Mutational analysis of an antibody Fv against a DUF5659 protein

The target was a DUF5659 domain-containing protein from unclassified Synechococcales: MALSDEELLAYASAWGFRCEADALGIMEIYPPRDSEADWKMMQRGDRWVLFAHGEPQLNFYLDDVLKFLKQRRSA

The starting Fv, with each chain numbered sequentially and its residues prefixed H: or L: to distinguish them from the target's, was: VH: EVQLVQSGAEVKKPGESLKISCKGSGYSFTKAIIGWVRQMPGKGLEWMGIILMGDGDTRYSPSFQGQVTISADKSISTAYLQWSSLKASDTAMYYCARLGYRQGSLWFDIWGQGTMVTVSS VL: DIQMTQSPSTLSASVGDRVTITCRASQSIGTWLAWYQQRPGKAPKLLIYKASYLQSGVPSRFSGSGSGTEFTLTISSLQPDDFATYYCQHYDNDISQWTFGQGTKVEIK

In silico complex, binder last:
Amino acid sequence: MALSDEELLAYASAWGFRCEADALGIMEIYPPRDSEADWKMMQRGDRWVLFAHGEPQLNFYLDDVLKFLKQRRSA
Amino acid sequence: EVQLVQSGAEVKKPGESLKISCKGSGYSFTKAIIGWVRQMPGKGLEWMGIILMGDGDTRYSPSFQGQVTISADKSISTAYLQWSSLKASDTAMYYCARLGYRQGSLWFDIWGQGTMVTVSS
Amino acid sequence: DIQMTQSPSTLSASVGDRVTITCRASQSIGTWLAWYQQRPGKAPKLLIYKASYLQSGVPSRFSGSGSGTEFTLTISSLQPDDFATYYCQHYDNDISQWTFGQGTKVEIK
């Protein structure tokens, strides 16, 4: 499923994830507020970097971002 | 520009089934998020549920879970709201609306014209 | 669940009046609140999102303010087209739920 950045953030928001922009307008996706998970994703060009415990882990293309989020979305 | 056009008014009897539609414009609609909102005569707005058109994922208000079915046909840019067995208390105006993303959240930024459903003996 | 309560339920005003409508949330919701206008016989229309951001095409006489539990919609100088019912609405991101206030009807005096 091909989504624009805006469409991805809409879906992430509808699934219960927190979506924020930093001071430079770079988009970030966080776990739901009630989650104890300690990850975030930060936009980097046409990819997203997954951070766990403050450390970068993987670079995701959109399909991997969607798969990651769908597995962790609210019911 | 996205526009939402709903199917026409319905007059039904209790126990009958019904499926009403919300047709959107163009390619951008195939990835839209579409919500359904009920307004009983003389009353306020009640959110019923949403559908993510891109993958068909649905979320329901607890008040409407199991009471209605939300679905879509992406090939014709159409979302649906459906009852298997109507009750008189289903008499209401039903709106579809698009959820637009901005400023970190979702907002109902485009609304259909509404479909009046009347259920009476 | 978070409840949204509007006041007043109905108000009467004249063209040119300053009108203020209040929405109170049962818990703090930050600035995650929208205002909608519904003219008689018409679909709702988005006016304000995120408490204070004016939707494109909405006249500048409309403004929103507030955070936490108390929010206001202000019409600085009421116009004939402003006779309508106004709804506040919150999206609770954590549980993916939208909640509307009960509405405030603005009538011509």

All structures and outcomes were computed rather than measured, with each effect judged by comparing predicted interfaces.

The first trial changed H:leucine 52 to valine, L:asparagine 93 to tyrosine, L:aspartate 94 to tryptophan and L:serine 96 to aspartate. Predicted affinity fell sharply. In the parent, H:Leu52 lay against Tyr11 and Trp15, while the three light-chain residues hydrogen-bonded to Ser13 and the backbone of Ala14, Gly16, Phe17 and Arg33. The variant could not be placed reliably, so the cause remained unresolved.

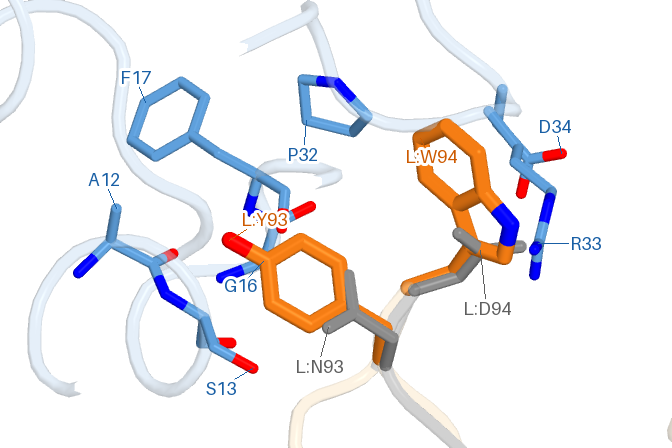
L:asparagine 93 to tyrosine and L:aspartate 94 to tryptophan, overlaid on the parent's pose near Gly16 and Arg33, with old side chains gray, new ones orange and target residues blue. Only one of the repeated predictions is pictured each time, with dashes for its possible hydrogen bonds; some don't hold up in repeat predictions, and the text doesn't count them.

Mutating H:isoleucine 33 to phenylalanine and H:glycine 54 to isoleucine made the modelled interaction much weaker. No dependable pose emerged. H:Ile33 had rested on the helical residues Ala10 and Tyr11, where a larger ring may not have fitted.

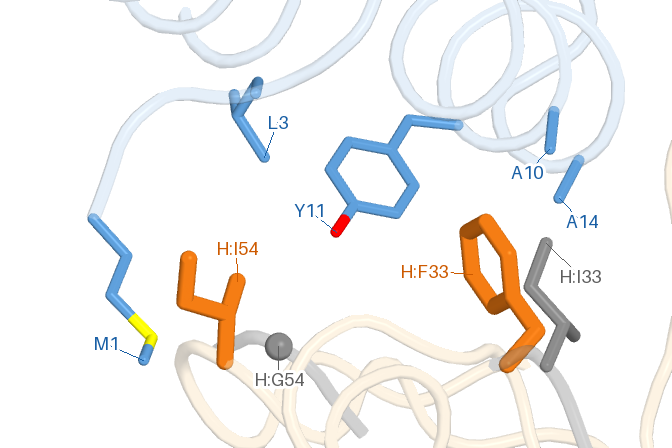
H:isoleucine 33 to phenylalanine and H:glycine 54 to isoleucine, near Ala10 and Tyr11.

When H:glycine 54 to isoleucine was paired with H:lysine 31 to asparagine, the design was predicted to bind far worse. H:Asn31 kept most of the lysine's contacts and bonded to Glu7, and H:Ile54 reached Met1 and Tyr11. L:Asn93 lost its bond to Gly16, but the contacts hardly explained so large a decline.

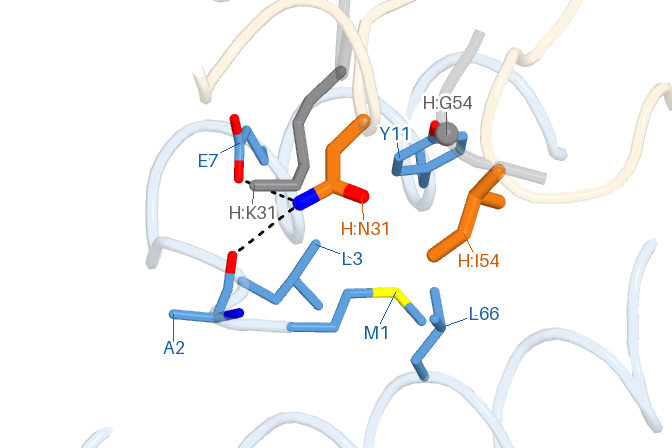
H:lysine 31 to asparagine and H:glycine 54 to isoleucine, near Glu7 and Tyr11.

The next trial combined H:isoleucine 33 to valine, H:leucine 52 to isoleucine, H:arginine 59 to leucine and L:tyrosine 91 to asparagine. The modelled interface deteriorated severely. Both conservative mutations preserved their packing, but hydrogen bonds from H:Arg59 to the backbone of Ser74 and Ala75 disappeared, as did light-chain bonds to Ser13 and Ala14. These polar losses were the likelier cause.

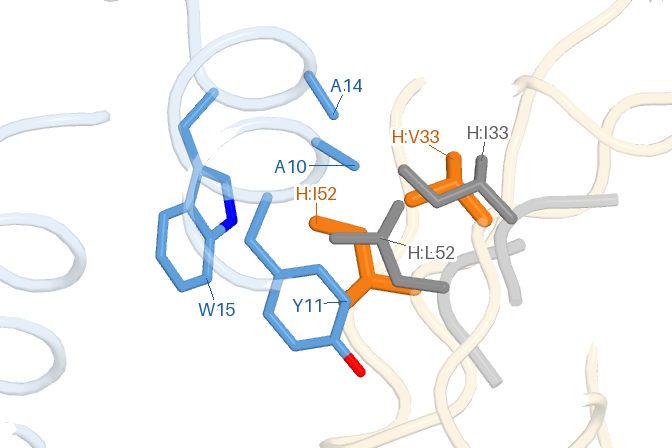
H:leucine 52 to isoleucine and H:isoleucine 33 to valine, near Tyr11 and Trp15.

With H:isoleucine 50 to valine, H:arginine 59 to glutamate, H:tyrosine 101 to lysine and L:serine 96 to lysine, predicted affinity dropped steeply, and the binding geometry became uncertain. H:Tyr101 had covered Glu6, Leu9, Ala10, Ser13 and Cys19, a partly nonpolar patch that probably suited a ring better than a flexible, charged chain.

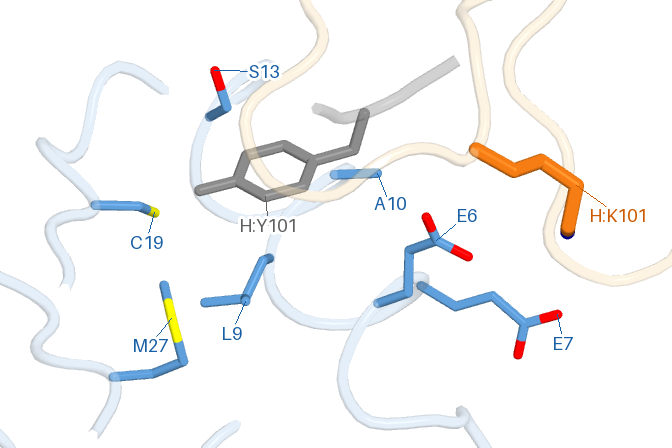
H:tyrosine 101 to lysine, overlaid on the parent's pose near Leu9 and Cys19.

Changing H:leucine 52 to glutamine and L:serine 96 to valine weakened the modelled interaction. H:Gln52 still met Tyr11 and Trp15 and added Ala14, although its amide may have matched that hydrophobic surface poorly. L:Val96 touched Ala14 without the serine's hydrogen bond, and L:Asn93 lost its bond to Gly16.

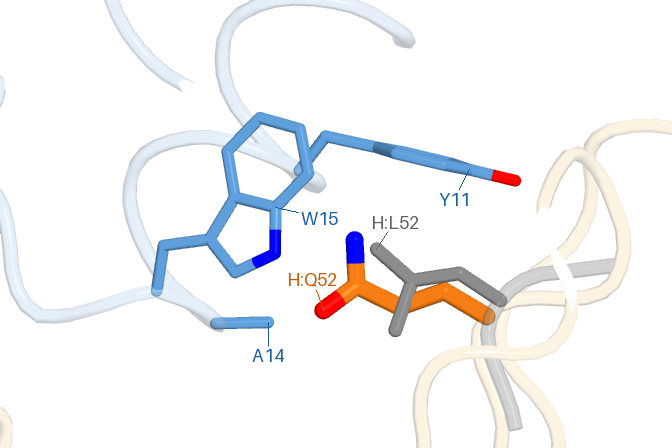
H:leucine 52 to glutamine, beside Tyr11, Ala14 and Trp15.

A variant carrying H:serine 105 to threonine, H:leucine 106 to tryptophan, L:tyrosine 91 to tryptophan and L:serine 96 to asparagine was predicted to bind much worse. It yielded no trustworthy complex. H:Leu106 had fitted against Ala10, Ser13 and Ala14, with L:Tyr91 bonded to the Ser13 backbone, and two indoles plausibly crowded this close approach.

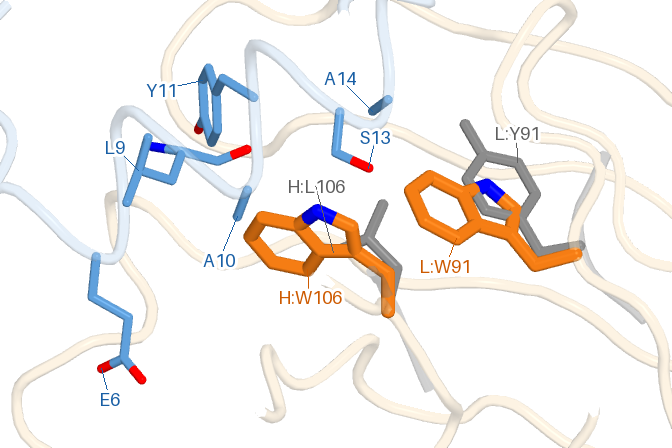
H:leucine 106 and L:tyrosine 91, each mutated to tryptophan, overlaid on the parent's pose near Ser13 and Ala14.

The eighth trial changed H:tyrosine 101 to phenylalanine and L:serine 96 to glutamine. Predicted affinity rose, and this variant became the parent. Lacking the hydroxyl, the ring exchanged Glu6 for Met27, a more hydrophobic neighbor. L:Gln96 lay against Trp15 and Gly16 instead of bonding to Ala14. The new packing apparently outweighed that loss and the loss of bonds to Ala75 and Ser13, though neither mutation was tested alone.

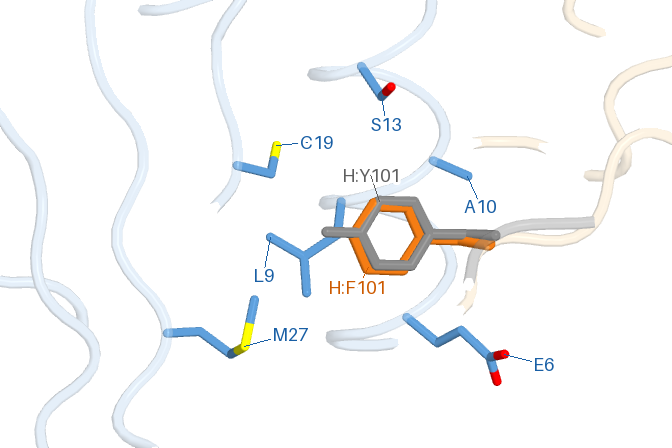
H:tyrosine 101 to phenylalanine, among Glu6, Leu9, Cys19 and Met27.

After mutation of H:leucine 52 to phenylalanine and H:phenylalanine 101 to methionine, the modelled interface deteriorated. H:Phe52 retained the leucine's partners, whereas H:Met101 held only Leu9 and Ala10. Its loss of Ser13, Cys19 and Met27 suggested that a broad ring was needed to span the patch.

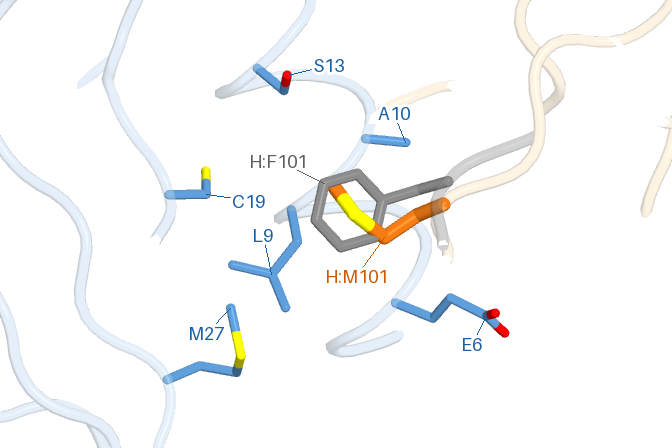
H:phenylalanine 101 to methionine, near Leu9, Ala10 and Met27.

Together, H:arginine 59 to alanine and L:asparagine 93 to tyrosine lowered predicted affinity. Alanine removed a positive charge near Arg73, but also the bond to Ser74. L:Tyr93 contacted Gly16 and Arg18 while giving up bonds to the Gly16 and Phe17 backbone. Any relief of repulsion seemed insufficient to compensate.

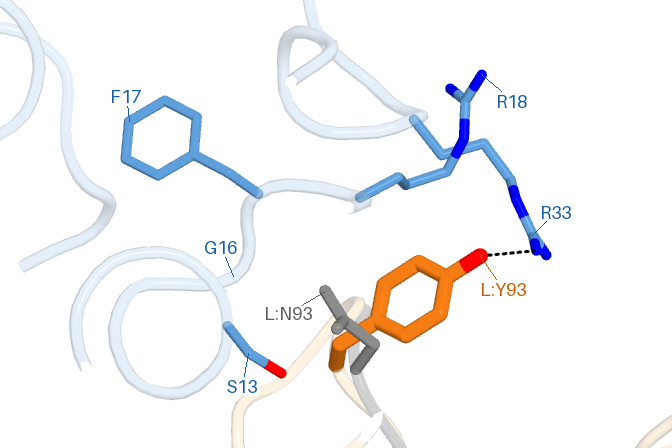
L:asparagine 93 to tyrosine, beside Gly16, Phe17 and Arg18.

The following trial introduced H:isoleucine 50 to alanine, H:aspartate 55 to asparagine, H:serine 105 to methionine and L:aspartate 94 to glycine. The modelled interaction became far weaker. Two salt bridges vanished, from H:Asp55 to Lys70 and from L:Asp94 to Arg33. Since the other two positions had only grazed the target, the missing charges probably mattered most.

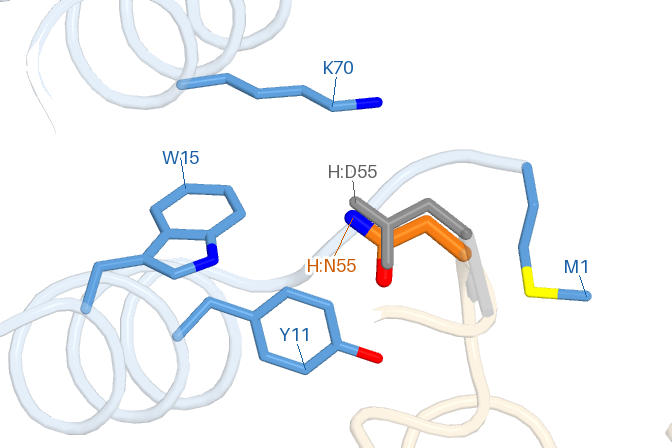
H:aspartate 55 to asparagine, near Trp15 and Lys70.

With H:glycine 54 to leucine and the reversion of L:glutamine 96 to serine, the design was predicted to bind worse. H:Leu54 added packing against Leu3 and Tyr11, while L:Ser96 recovered its Ala14 bond but left Trp15 and Gly16. This hinted that the glutamine's packing was valuable, without isolating it.

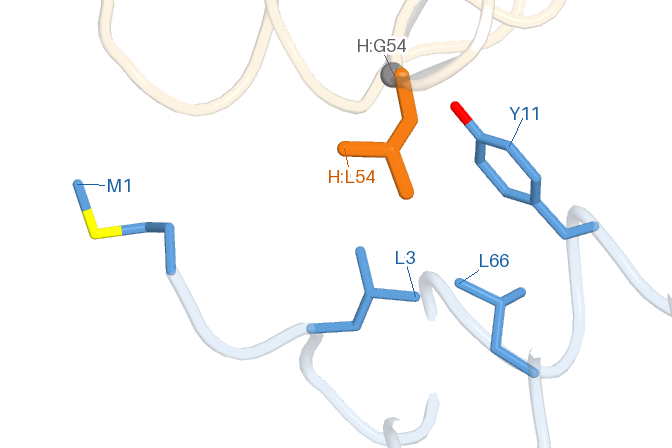
H:glycine 54 to leucine, beside Leu3 and Tyr11.

H:glycine 54 to leucine was then combined with H:alanine 32 to serine, H:aspartate 55 to glutamate and L:asparagine 93 to valine. The modelled interface improved, and all four were carried forward. H:Leu54 again covered Leu3 and Tyr11, and the longer H:Glu55 kept the Lys70 salt bridge while reaching Tyr11, Trp15 and Leu66. H:Ser32 made little contact, and L:Val93 touched Gly16 without the asparagine's hydrogen bonds. Fuller enclosure of Tyr11 was a plausible source of the gain.

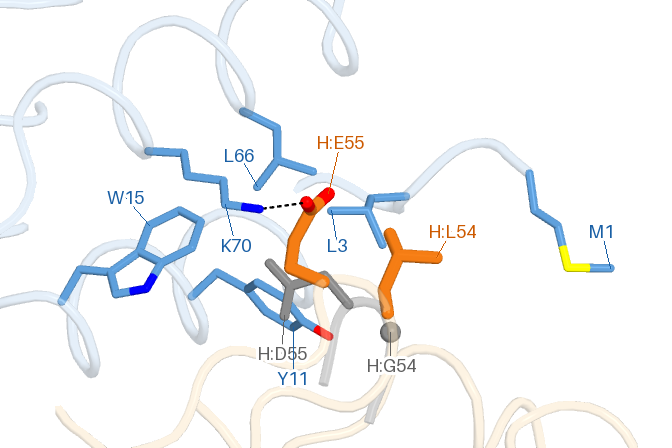
H:aspartate 55 to glutamate and H:glycine 54 to leucine, near Tyr11, Trp15 and Lys70.

Next came H:leucine 52 to tyrosine, H:arginine 59 to valine, H:phenylalanine 101 to arginine and L:tyrosine 91 to leucine. Predicted affinity fell greatly, and no reliable arrangement was found. Possible causes included a charge at the Leu9 patch and the removal of side chains that had bonded to the backbone of Ser13, Ser74 and Ala75.

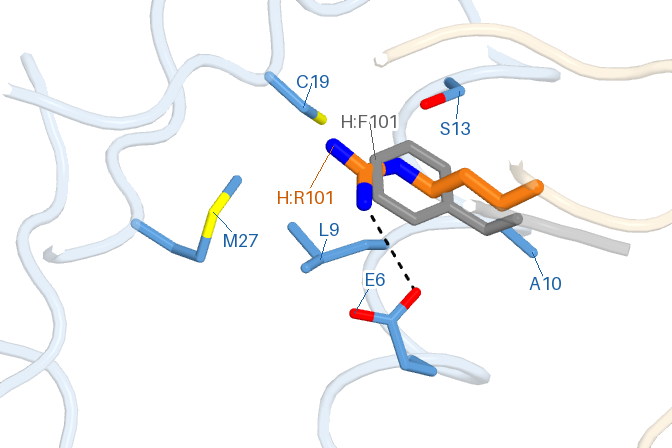
H:phenylalanine 101 to arginine, near Leu9 and Cys19.

Mutating H:glutamine 103 to lysine and L:isoleucine 95 to arginine left predicted affinity essentially unchanged, and the parent was retained. Neither position engaged the target consistently before or after, which probably explained the tolerance of added charge.

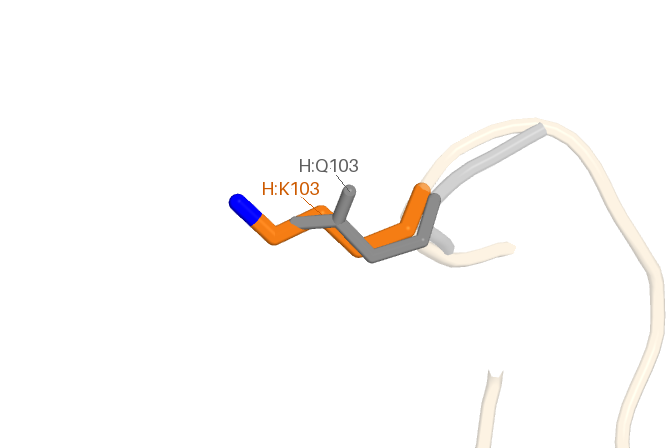
H:glutamine 103 to lysine, with no target residue close enough to draw.

On changing H:leucine 54 to serine and H:glycine 104 to serine, the modelled interaction weakened drastically. The variant's position on the target was uncertain. Serine may have forfeited the leucine's packing against Leu3 and Tyr11, or the loop near Cys19 may have required glycine's flexibility.

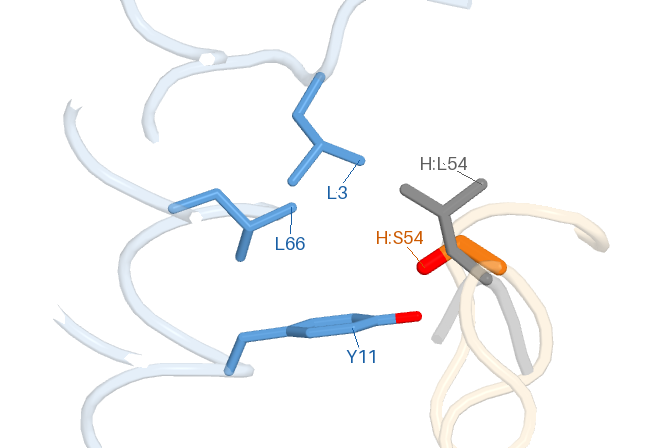
H:leucine 54 to serine, overlaid on the parent's pose near Leu3 and Tyr11.

A variant with H:methionine 53 to valine and H:glycine 56 to aspartate was predicted to bind better and replaced the parent. H:Val53 kept a backbone hydrogen bond to Tyr11, and H:Asp56 made no persistent contact. H:Leu52 gained Ala14, while H:Lys31 lost its bond to Tyr11 and H:Glu55 its contact with Leu66. These shifts did not clearly explain the improvement.

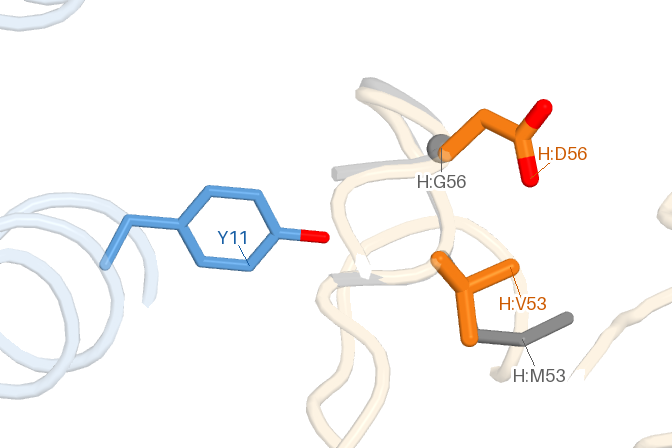
H:methionine 53 to valine and H:glycine 56 to aspartate, near Tyr11.

This design was the best overall, with a confidently modelled interface and a predicted affinity far above that of the start: VH: EVQLVQSGAEVKKPGESLKISCKGSGYSFTKSIIGWVRQMPGKGLEWMGIILVLEDDTRYSPSFQGQVTISADKSISTAYLQWSSLKASDTAMYYCARLGFRQGSLWFDIWGQGTMVTVSS VL: DIQMTQSPSTLSASVGDRVTITCRASQSIGTWLAWYQQRPGKAPKLLIYKASYLQSGVPSRFSGSGSGTEFTLTISSLQPDDFATYYCQHYDVDIQQWTFGQGTKVEIK

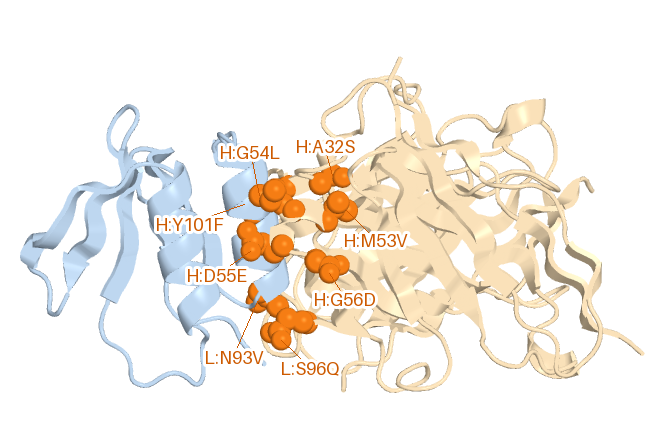
The final complex, with the target pale blue, the binder pale orange and side chains that differ from the start as orange spheres.

Overall, the predictions favored hydrophobic coverage of the target helix bearing Tyr11 and Trp15. Aliphatic side chains at H:Ile33, H:Leu52, H:Leu54 and H:Leu106 supplied it, alongside heavy-chain backbone bonds to Tyr11 and an aromatic H:Phe101 spanning Leu9, Cys19 and Met27. Around this core, the acidic H:Glu55, H:Asp57 and L:Asp94 paired with Lys70, Arg73 and Arg33, respectively. H:Arg59 and L:Tyr91 hydrogen-bonded to the target backbone, while L:Val93 and L:Gln96 covered Gly16, the latter also reaching Trp15.

The predictions disfavored designs that replaced the ring at H:101 with a flexible or charged chain, put bulky aromatics at H:33 or H:106, neutralized the salt bridges, or substituted H:Leu52, H:Arg59 or L:Tyr91. Because every trial combined mutations, these preferences for individual positions remained inferences.